# Reshaping a minibinder against a phosphohexomutase domain

A tryptophan lies among the charged side chains on the strands of this binding site, and nearby helices offer a surface rich in leucine and valine. The target is the alpha-D-phosphohexomutase C-terminal domain-containing protein of Haloplanus rallus, possibly just one domain of it. The binder has 64 residues and three helices.

Target sequence: MWPAETLCPDGPLAACKLAELVATNGPLADLVAEIPTYPIRRQNIEVAAPEKATLIDRVASLVTERYDASSITTLDGVRIETETGWMLIRASGTQPLVRLTAEARTDDDVERLLAEAENLVATARSEE

Starting binder: SYFFYLVAKALLMLVKDPEYREILKYYEYRFAEFYAGDYEDEYEMYSLENSFTDFAIYIIKELQ

The predicted pose of the binder on its target:
């Protein structure tokens, strides 16, 4: 049985609560409906667990030297916004991996951003 | 998790407070990361979805 008036059947579910928020806020609902779908891709790079934090710090230093501060977010990993999209370099919390994620308007631009992210990691590793 | 990603992007279009925007950017890229791949960290994903939802409700109340 699906609810006619709510998306939360019997208990608190984040998705149900969020859907209700959107349904009851017209401007938010309009924006959600209008956002296009863009290609997003992810790659993993094997990095030993004790090396992950140091590697991310070195990537952050490289990024600060190469990109405008306004393009960079470093709350958890390093995110760089560019003219074509964005890329993210972040250490996995539990696995011996660094994850590279990119979003752009085209598959080609996603691949270019992933290649740049991979290059940043490779440079940071070579300068250890 | 794509729905959460879209809502984070939409909130970034509505919200001007710089501290709220930094938090929203964090959620945006974490949800994009989860959407981009299969996850071994489903507990982390659910935790982020829960905390984002509480934050989104809080922000919308603040704007009213």
């Amino acid at each position: 049985m699906w609810p006619a008036e709510t998306l939360c059947p019997d208990g608190p579910l984040a998705a149900c609560k969020l859907a209700e928020l959107v349904a009851t806020n017209g401007p938010l609902a309009d924006l959600v409906a209008e956002i296009p779908t863009y290609p997003i891709r992810r790659q993993n790079i094997e990095v030993a667990a004790p090396e992950k934090a140091t590697l991310i710090d070195r990537v952050a230093s490289l990024v600060t030297e190469r990109y405008d501060a306004s393009s960079i977010t470093t709350l958890d990993g390093v995110r760089i916004e560019t003219e074509t999209g964005w890329m993210l370099i972040r250490a996995s919390g539990t696995q011996p991996l660094v994850r590279l994620t990119a979003e752009a308007r085209t598959d080609d631009d996603v691949e270019r951003l992933l290649a740049e992210a991979e290059n940043l990691v490779a440079t940071a590793r070579s300068e250890e | 998790s794509y729905f959460f990603y879209l809502v984070a992007k939409a909130l970034l279009m509505l919200v001007k407070d710089p501290e709220y925007r930094e938090i929203l950017k964090y959620y945006e890229y974490r949800f994009a990361e989860f959407y981009a791949g299969d996850y071994e960290d489903e507990y982390e994903m659910y935790s982020l979805e829960n905390s984002f939802t509480d934050f989104a409700i809080y922000i919308i109340k603040e704007l009213q």

All structures and outcomes here are computed predictions, untested by experiment. Each candidate is built from the reference, the best design so far, and compared with it. Swaps are always in the binder, and target residues are labelled as such.

## F3H, D41E and F52M

This variant has a predicted affinity similar to the reference's. Both phenylalanines pack against target L18, whereas H3 only grazes it and M52 makes no lasting contact. In the binder's loop, E41 gains a salt bridge to target R99, which may offset the lost packing.

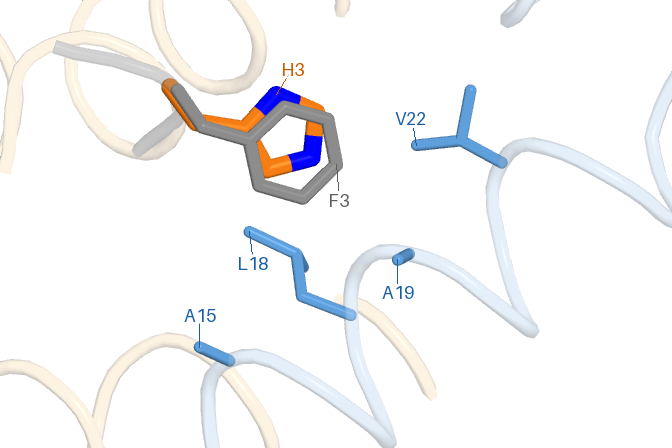
F3H near target L18, A19 and V22, with the old side chain gray, the new one orange and target residues blue. The close-ups each come from a single predicted structure, whose polar contacts are dashed; only those that persist from model to model count as bonds in the text.

## A10Y, R30W and E44W

With these swaps, the binder likely ranks far below the reference. No reliable bound structure emerges. In the reference, A10 fits against target L31 and V32, and R30 pairs with target D76. Large rings may crowd either spot, or position 44 near target R90.

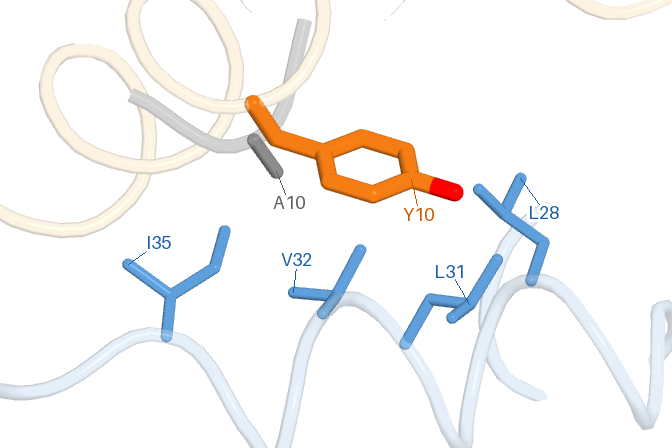
A10Y beside target L28, L31, V32 and I35.

## F3I, V7W and E28H

The predicted affinity conferred by these swaps trails the reference's by far, and the binder's placement is uncertain. F3 and V7 normally share target L18 and V22, while E28 pairs with target R79. Overfilling that hydrophobic patch or removing the charge could be responsible.

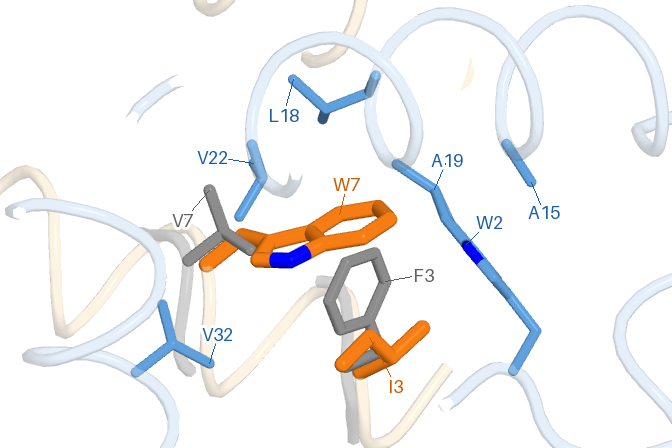
V7W and F3I near target L18, A19 and V22.

## M13F, A36E and I60F

Predicted affinity is lower for this variant. F13 keeps the contact with target L31, and F60 reaches beyond target L21 to N25 and L28, though binder I57 loses its packing. A36 rests on target I40 and R41, but E36 only brushes I40. A carboxylate may suit that hydrophobic neighbor poorly.

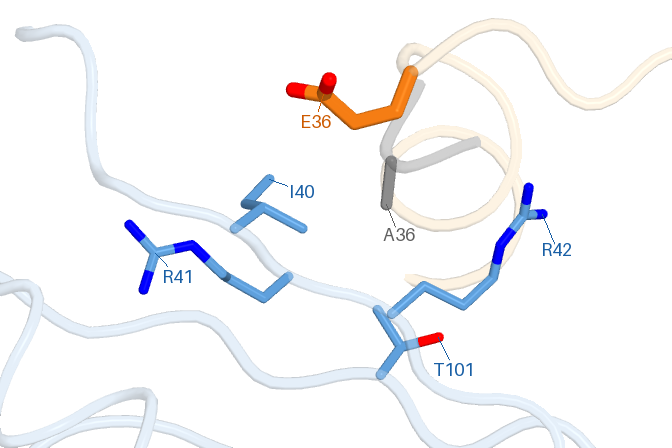
A36E beside target I40, R41 and R42.

## E22R, A32K and E44L

This candidate likely ranks below the reference. Positions 22 and 44 have little contact before or after. K32 keeps alanine's contact with target W86 and adds I40, but brings a positive charge near target R79. That repulsion may contribute, as may the loss of binder K9's salt bridge to target E103.

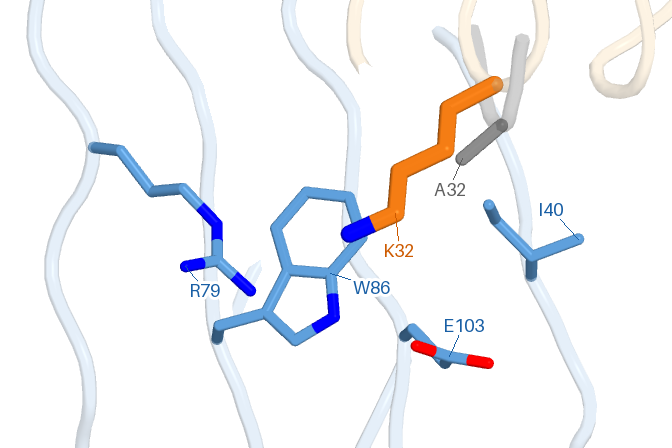
A32K among target I40, R79, W86 and E103.

## L11M

The predicted affinity with L11M about equals the reference's. Methionine touches target L28 more lightly than leucine does, while binder I60 picks up packing there. A hydrophobic side chain of similar size seems acceptable.

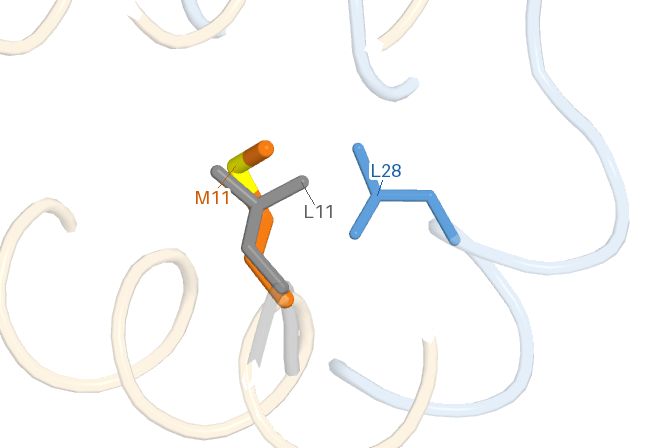
L11M next to target L28.

## A10Q and R30K

This variant's predicted affinity is far lower. The complex is too uncertain to show new contacts. Lysine preserves the charge that faces target D76, so suspicion falls more on glutamine, which is longer and more polar than the alanine against target L31 and V32.

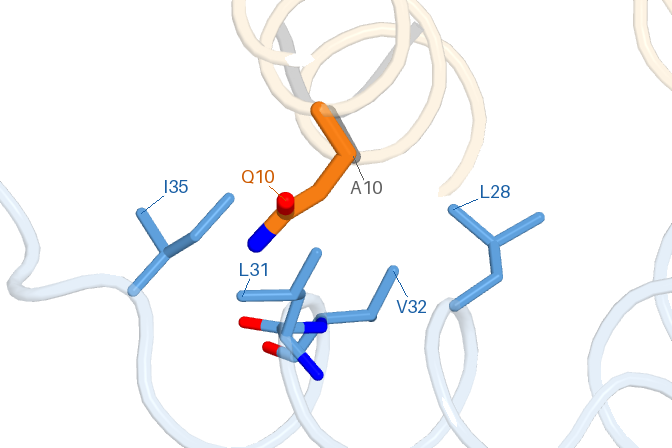
A10Q beside target L28, L31, V32 and I35.

## A10G and T53A

With both side chains shortened, the binder likely ranks far below the reference. It has no dependable position on the target. Glycine removes the methyl group facing target L31 and V32 and tends to destabilize helices. Alanine offers less than threonine to target A14, K17 and L18. Either loss could matter.

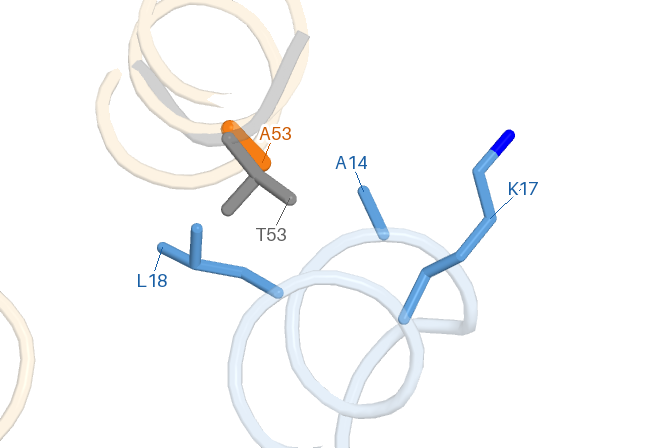
T53A near target A14, K17 and L18.

## F4S, Y5M and E33V

These swaps leave predicted affinity about level with the reference's. S4 gives up packing on target A14, A15 and L18, M5 loses the hydrogen bond to target E103, and V33 loses the salt bridge to target R90. Binder D38 gains a bridge to target R99, but the contacts do not fully explain this tolerance.

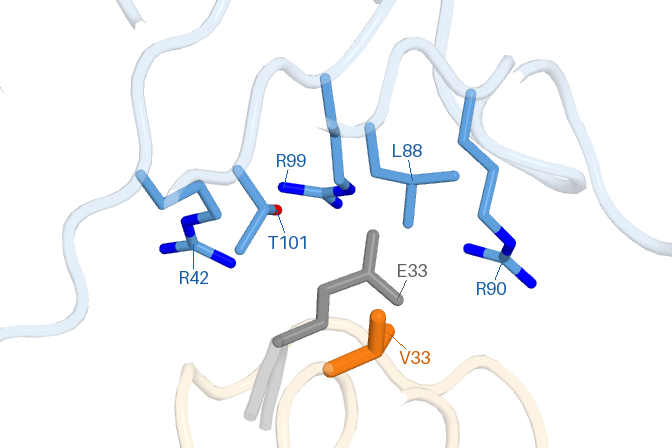
E33V near target L88, R90 and R99.

## L6F, R30K and D41E

Predicted affinity is similar for this variant. F6 stays on target I35 and trades V32 for T37, while E41 skims the target's surface. K30 retains the salt bridge to target D76. Its acceptance here points to A10Q as the likelier problem in the earlier pair.

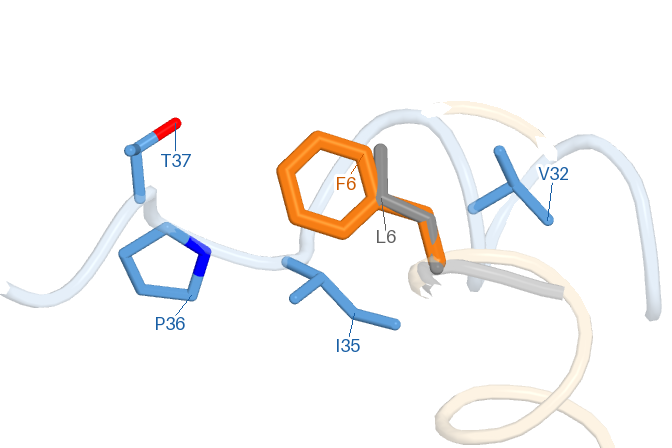
L6F near target V32, I35 and T37.

## R30E, D41T and A56W

This candidate likely ranks far below the reference, with no trustworthy model of the complex. R30E puts an acid where arginine paired with target D76, and D41T alters a marginal contact. A56 lies just off target L18 and L21, where tryptophan may not fit. The effects cannot be separated.

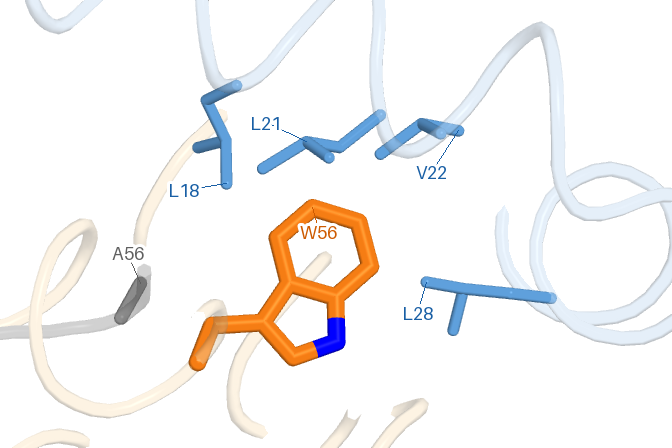
A56W facing target L18, L21, V22 and L28.

## T53N

The predicted affinity conferred by T53N trails the reference's. Asparagine forms a hydrogen bond to the backbone of target A14 but loses threonine's packing on A14, K17 and L18. Threonine's compact, branched shape appears to be worth more than that bond.

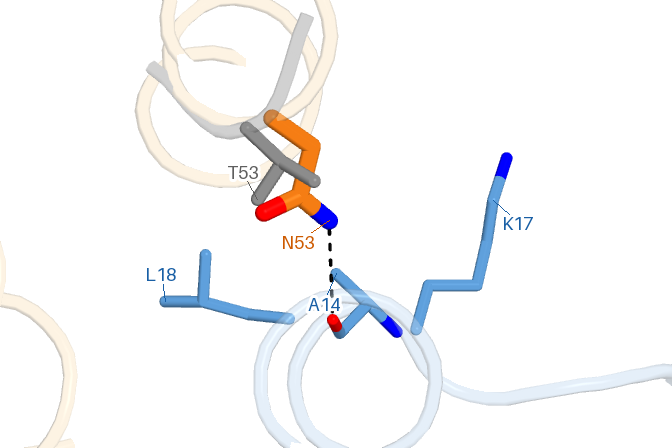
T53N near target A14, K17 and L18.

## A36V and Y46H

Predicted affinity is higher for this variant, which becomes the reference. V36 keeps the contact with target I40, shifts from R41 to R42 and makes a backbone hydrogen bond to R42. Nearby, binder D38 gains a salt bridge to target R99. Position 46 has no lasting target contact in either form, so valine's fuller fit is the likelier cause, though it is not tested alone.

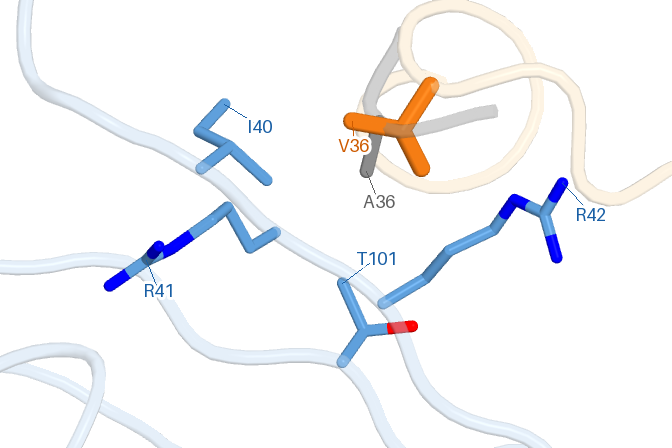
A36V beside target I40, R41 and R42.

## Y29Q

With Y29Q, the binder likely ranks above the reference, and the swap is carried forward. Like tyrosine, glutamine forms a hydrogen bond to the backbone of target D76 and packs against target R79, W86 and L88. The gain appears one helical turn away, where binder K25 now packs on target R79, bonds to it through the backbone and pairs with target E81. The slimmer side chain may let the helix settle closer.

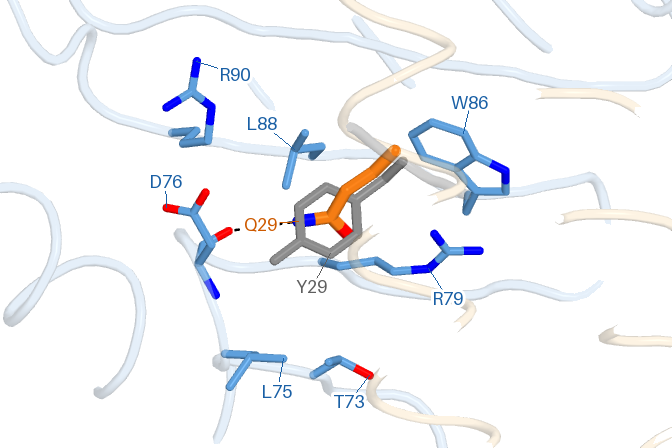
Y29Q among target D76, R79, W86 and L88.

## K25S and T53L

The predicted affinity with this pair falls short of the reference's. S25 loses lysine's contacts with target R79 and E81. L53 still packs on target A14, K17 and L18, but lacks the hydrogen bond that T53 makes to the A14 backbone in this reference. Salt bridges from binder R30 and D54 also vanish, so the cost may be shared.

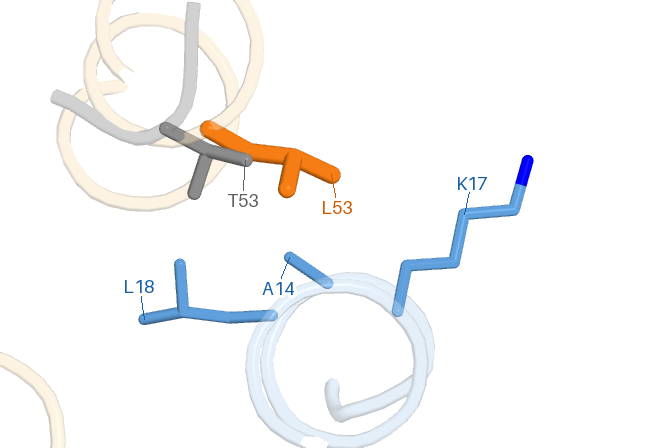
T53L near target A14, K17 and L18.

## L11A

Variant L11A has lower predicted affinity. Alanine scarcely reaches target L28, against which leucine packs. The tolerated methionine also touches it only lightly, so the contacts alone do not explain the difference. Hydrophobic bulk here may also support the binder's own fold.

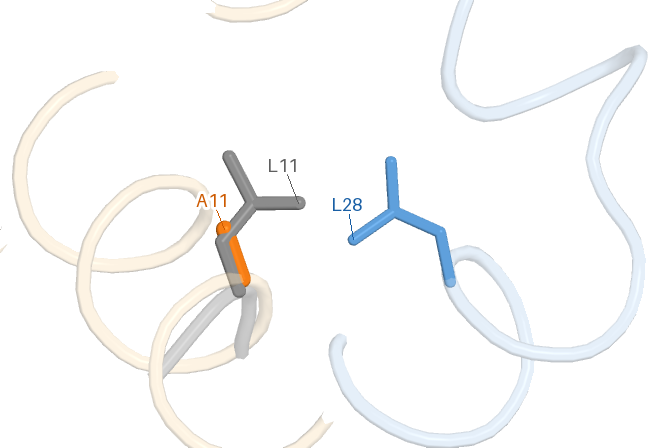
L11A next to target L28.

## R30I and E40K

This candidate likely ranks alongside the reference. R30's salt bridge to target D76 and E40's to target R99 both disappear, and neither replacement holds a contact. Binder E42 instead engages target R90 and S92, suggesting that the acidic loop can substitute one partner for another.

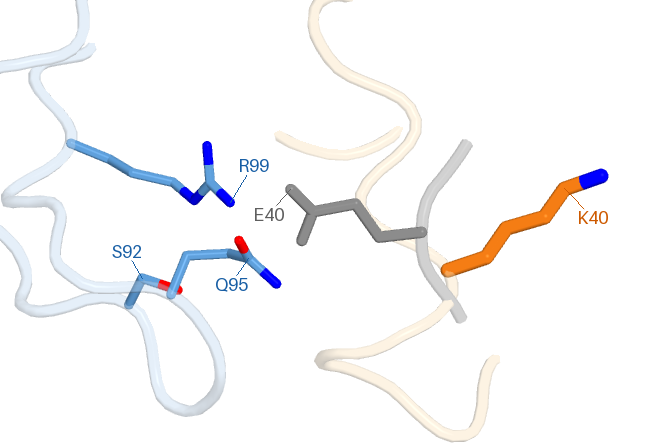
E40K near target S92, Q95 and R99.

## Y2S, Y5L and I57E

The predicted affinity conferred by these swaps exceeds the reference's, and all three are kept. Position 2 remains in faint contact with target T37, and L5 gives up tyrosine's packing on target I40 and hydrogen bond to E103. E57 still packs on target L21 while adding a salt bridge to K17. That bridge is a plausible source of the gain, but no swap is isolated.

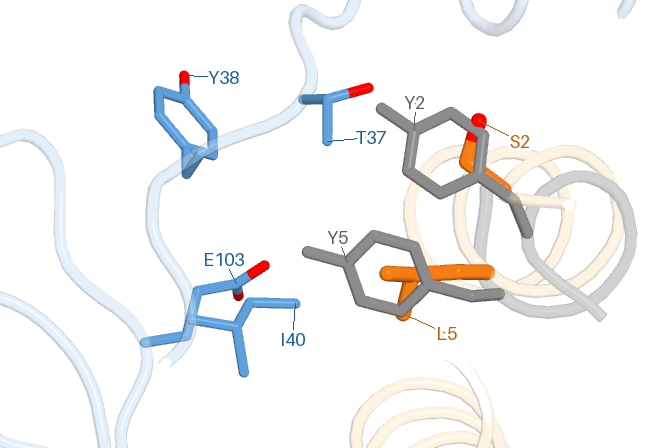
Y5L and Y2S near target T37, Y38, I40 and E103.

## A10K, Q29Y and A32K

This variant's predicted affinity is far lower. K10 forms hydrogen bonds to the backbone of target L28 and L31 but loses alanine's packing on V32. Y29 lacks glutamine's contact with target W86 and its bond to the D76 backbone. K32 pairs with target E103, while binder K9 loses that partner. The new polar contacts apparently cannot repay the disturbed fit.

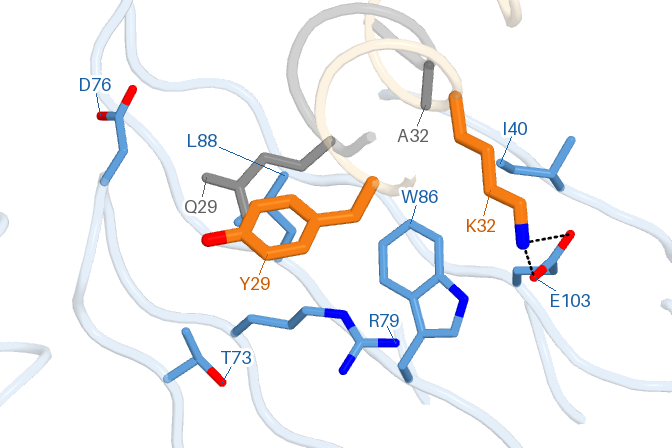
Q29Y and A32K among target D76, R79, W86 and E103.

## The resulting design

The best design carries Y2S, Y5L, Y29Q, A36V, Y46H and I57E. It is predicted to bind far better than the starting design, with a confidently modelled interface.

Final binder: SSFFLLVAKALLMLVKDPEYREILKYYEQRFAEFYVGDYEDEYEMHSLENSFTDFAEYIIKELQ

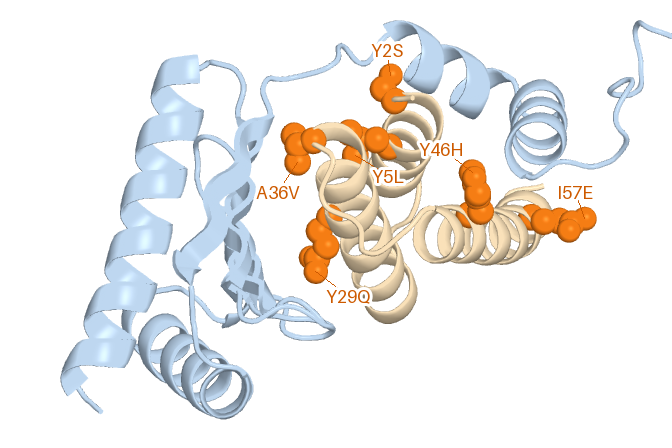
The final complex, with the target pale blue, the binder pale orange and the changed side chains as orange spheres.

## What this target wants

On the target's helices, the predictions favor a closely fitted hydrophobic face. Binder F3 and V7 cover target L18, and position 11 needs a leucine-sized side chain near target L28. Alanine is the safest choice at position 10, against target L31 and V32: every candidate that changes it fares far worse, although each carries other swaps too. Threonine is preferred at 53, and the acids D54 and E57 complement target K17.

On the strands, the predictions favor glutamine over tyrosine at 29, against target W86 and L88, and a small hydrophobic residue such as valine at 36, against target I40. Binder K9, K25 and E28 pair with target E103, E81 and R79, respectively. Acidic loop residues meet target R42 and R99, though individual salt bridges there seem replaceable.

The main things to avoid are shrinking position 11 and replacing T53 with asparagine. Tryptophan at 7 or 56, lysine at 32 and glutamate at 36 also warrant caution, though they appear only in combinations predicted to weaken binding and are never tested alone.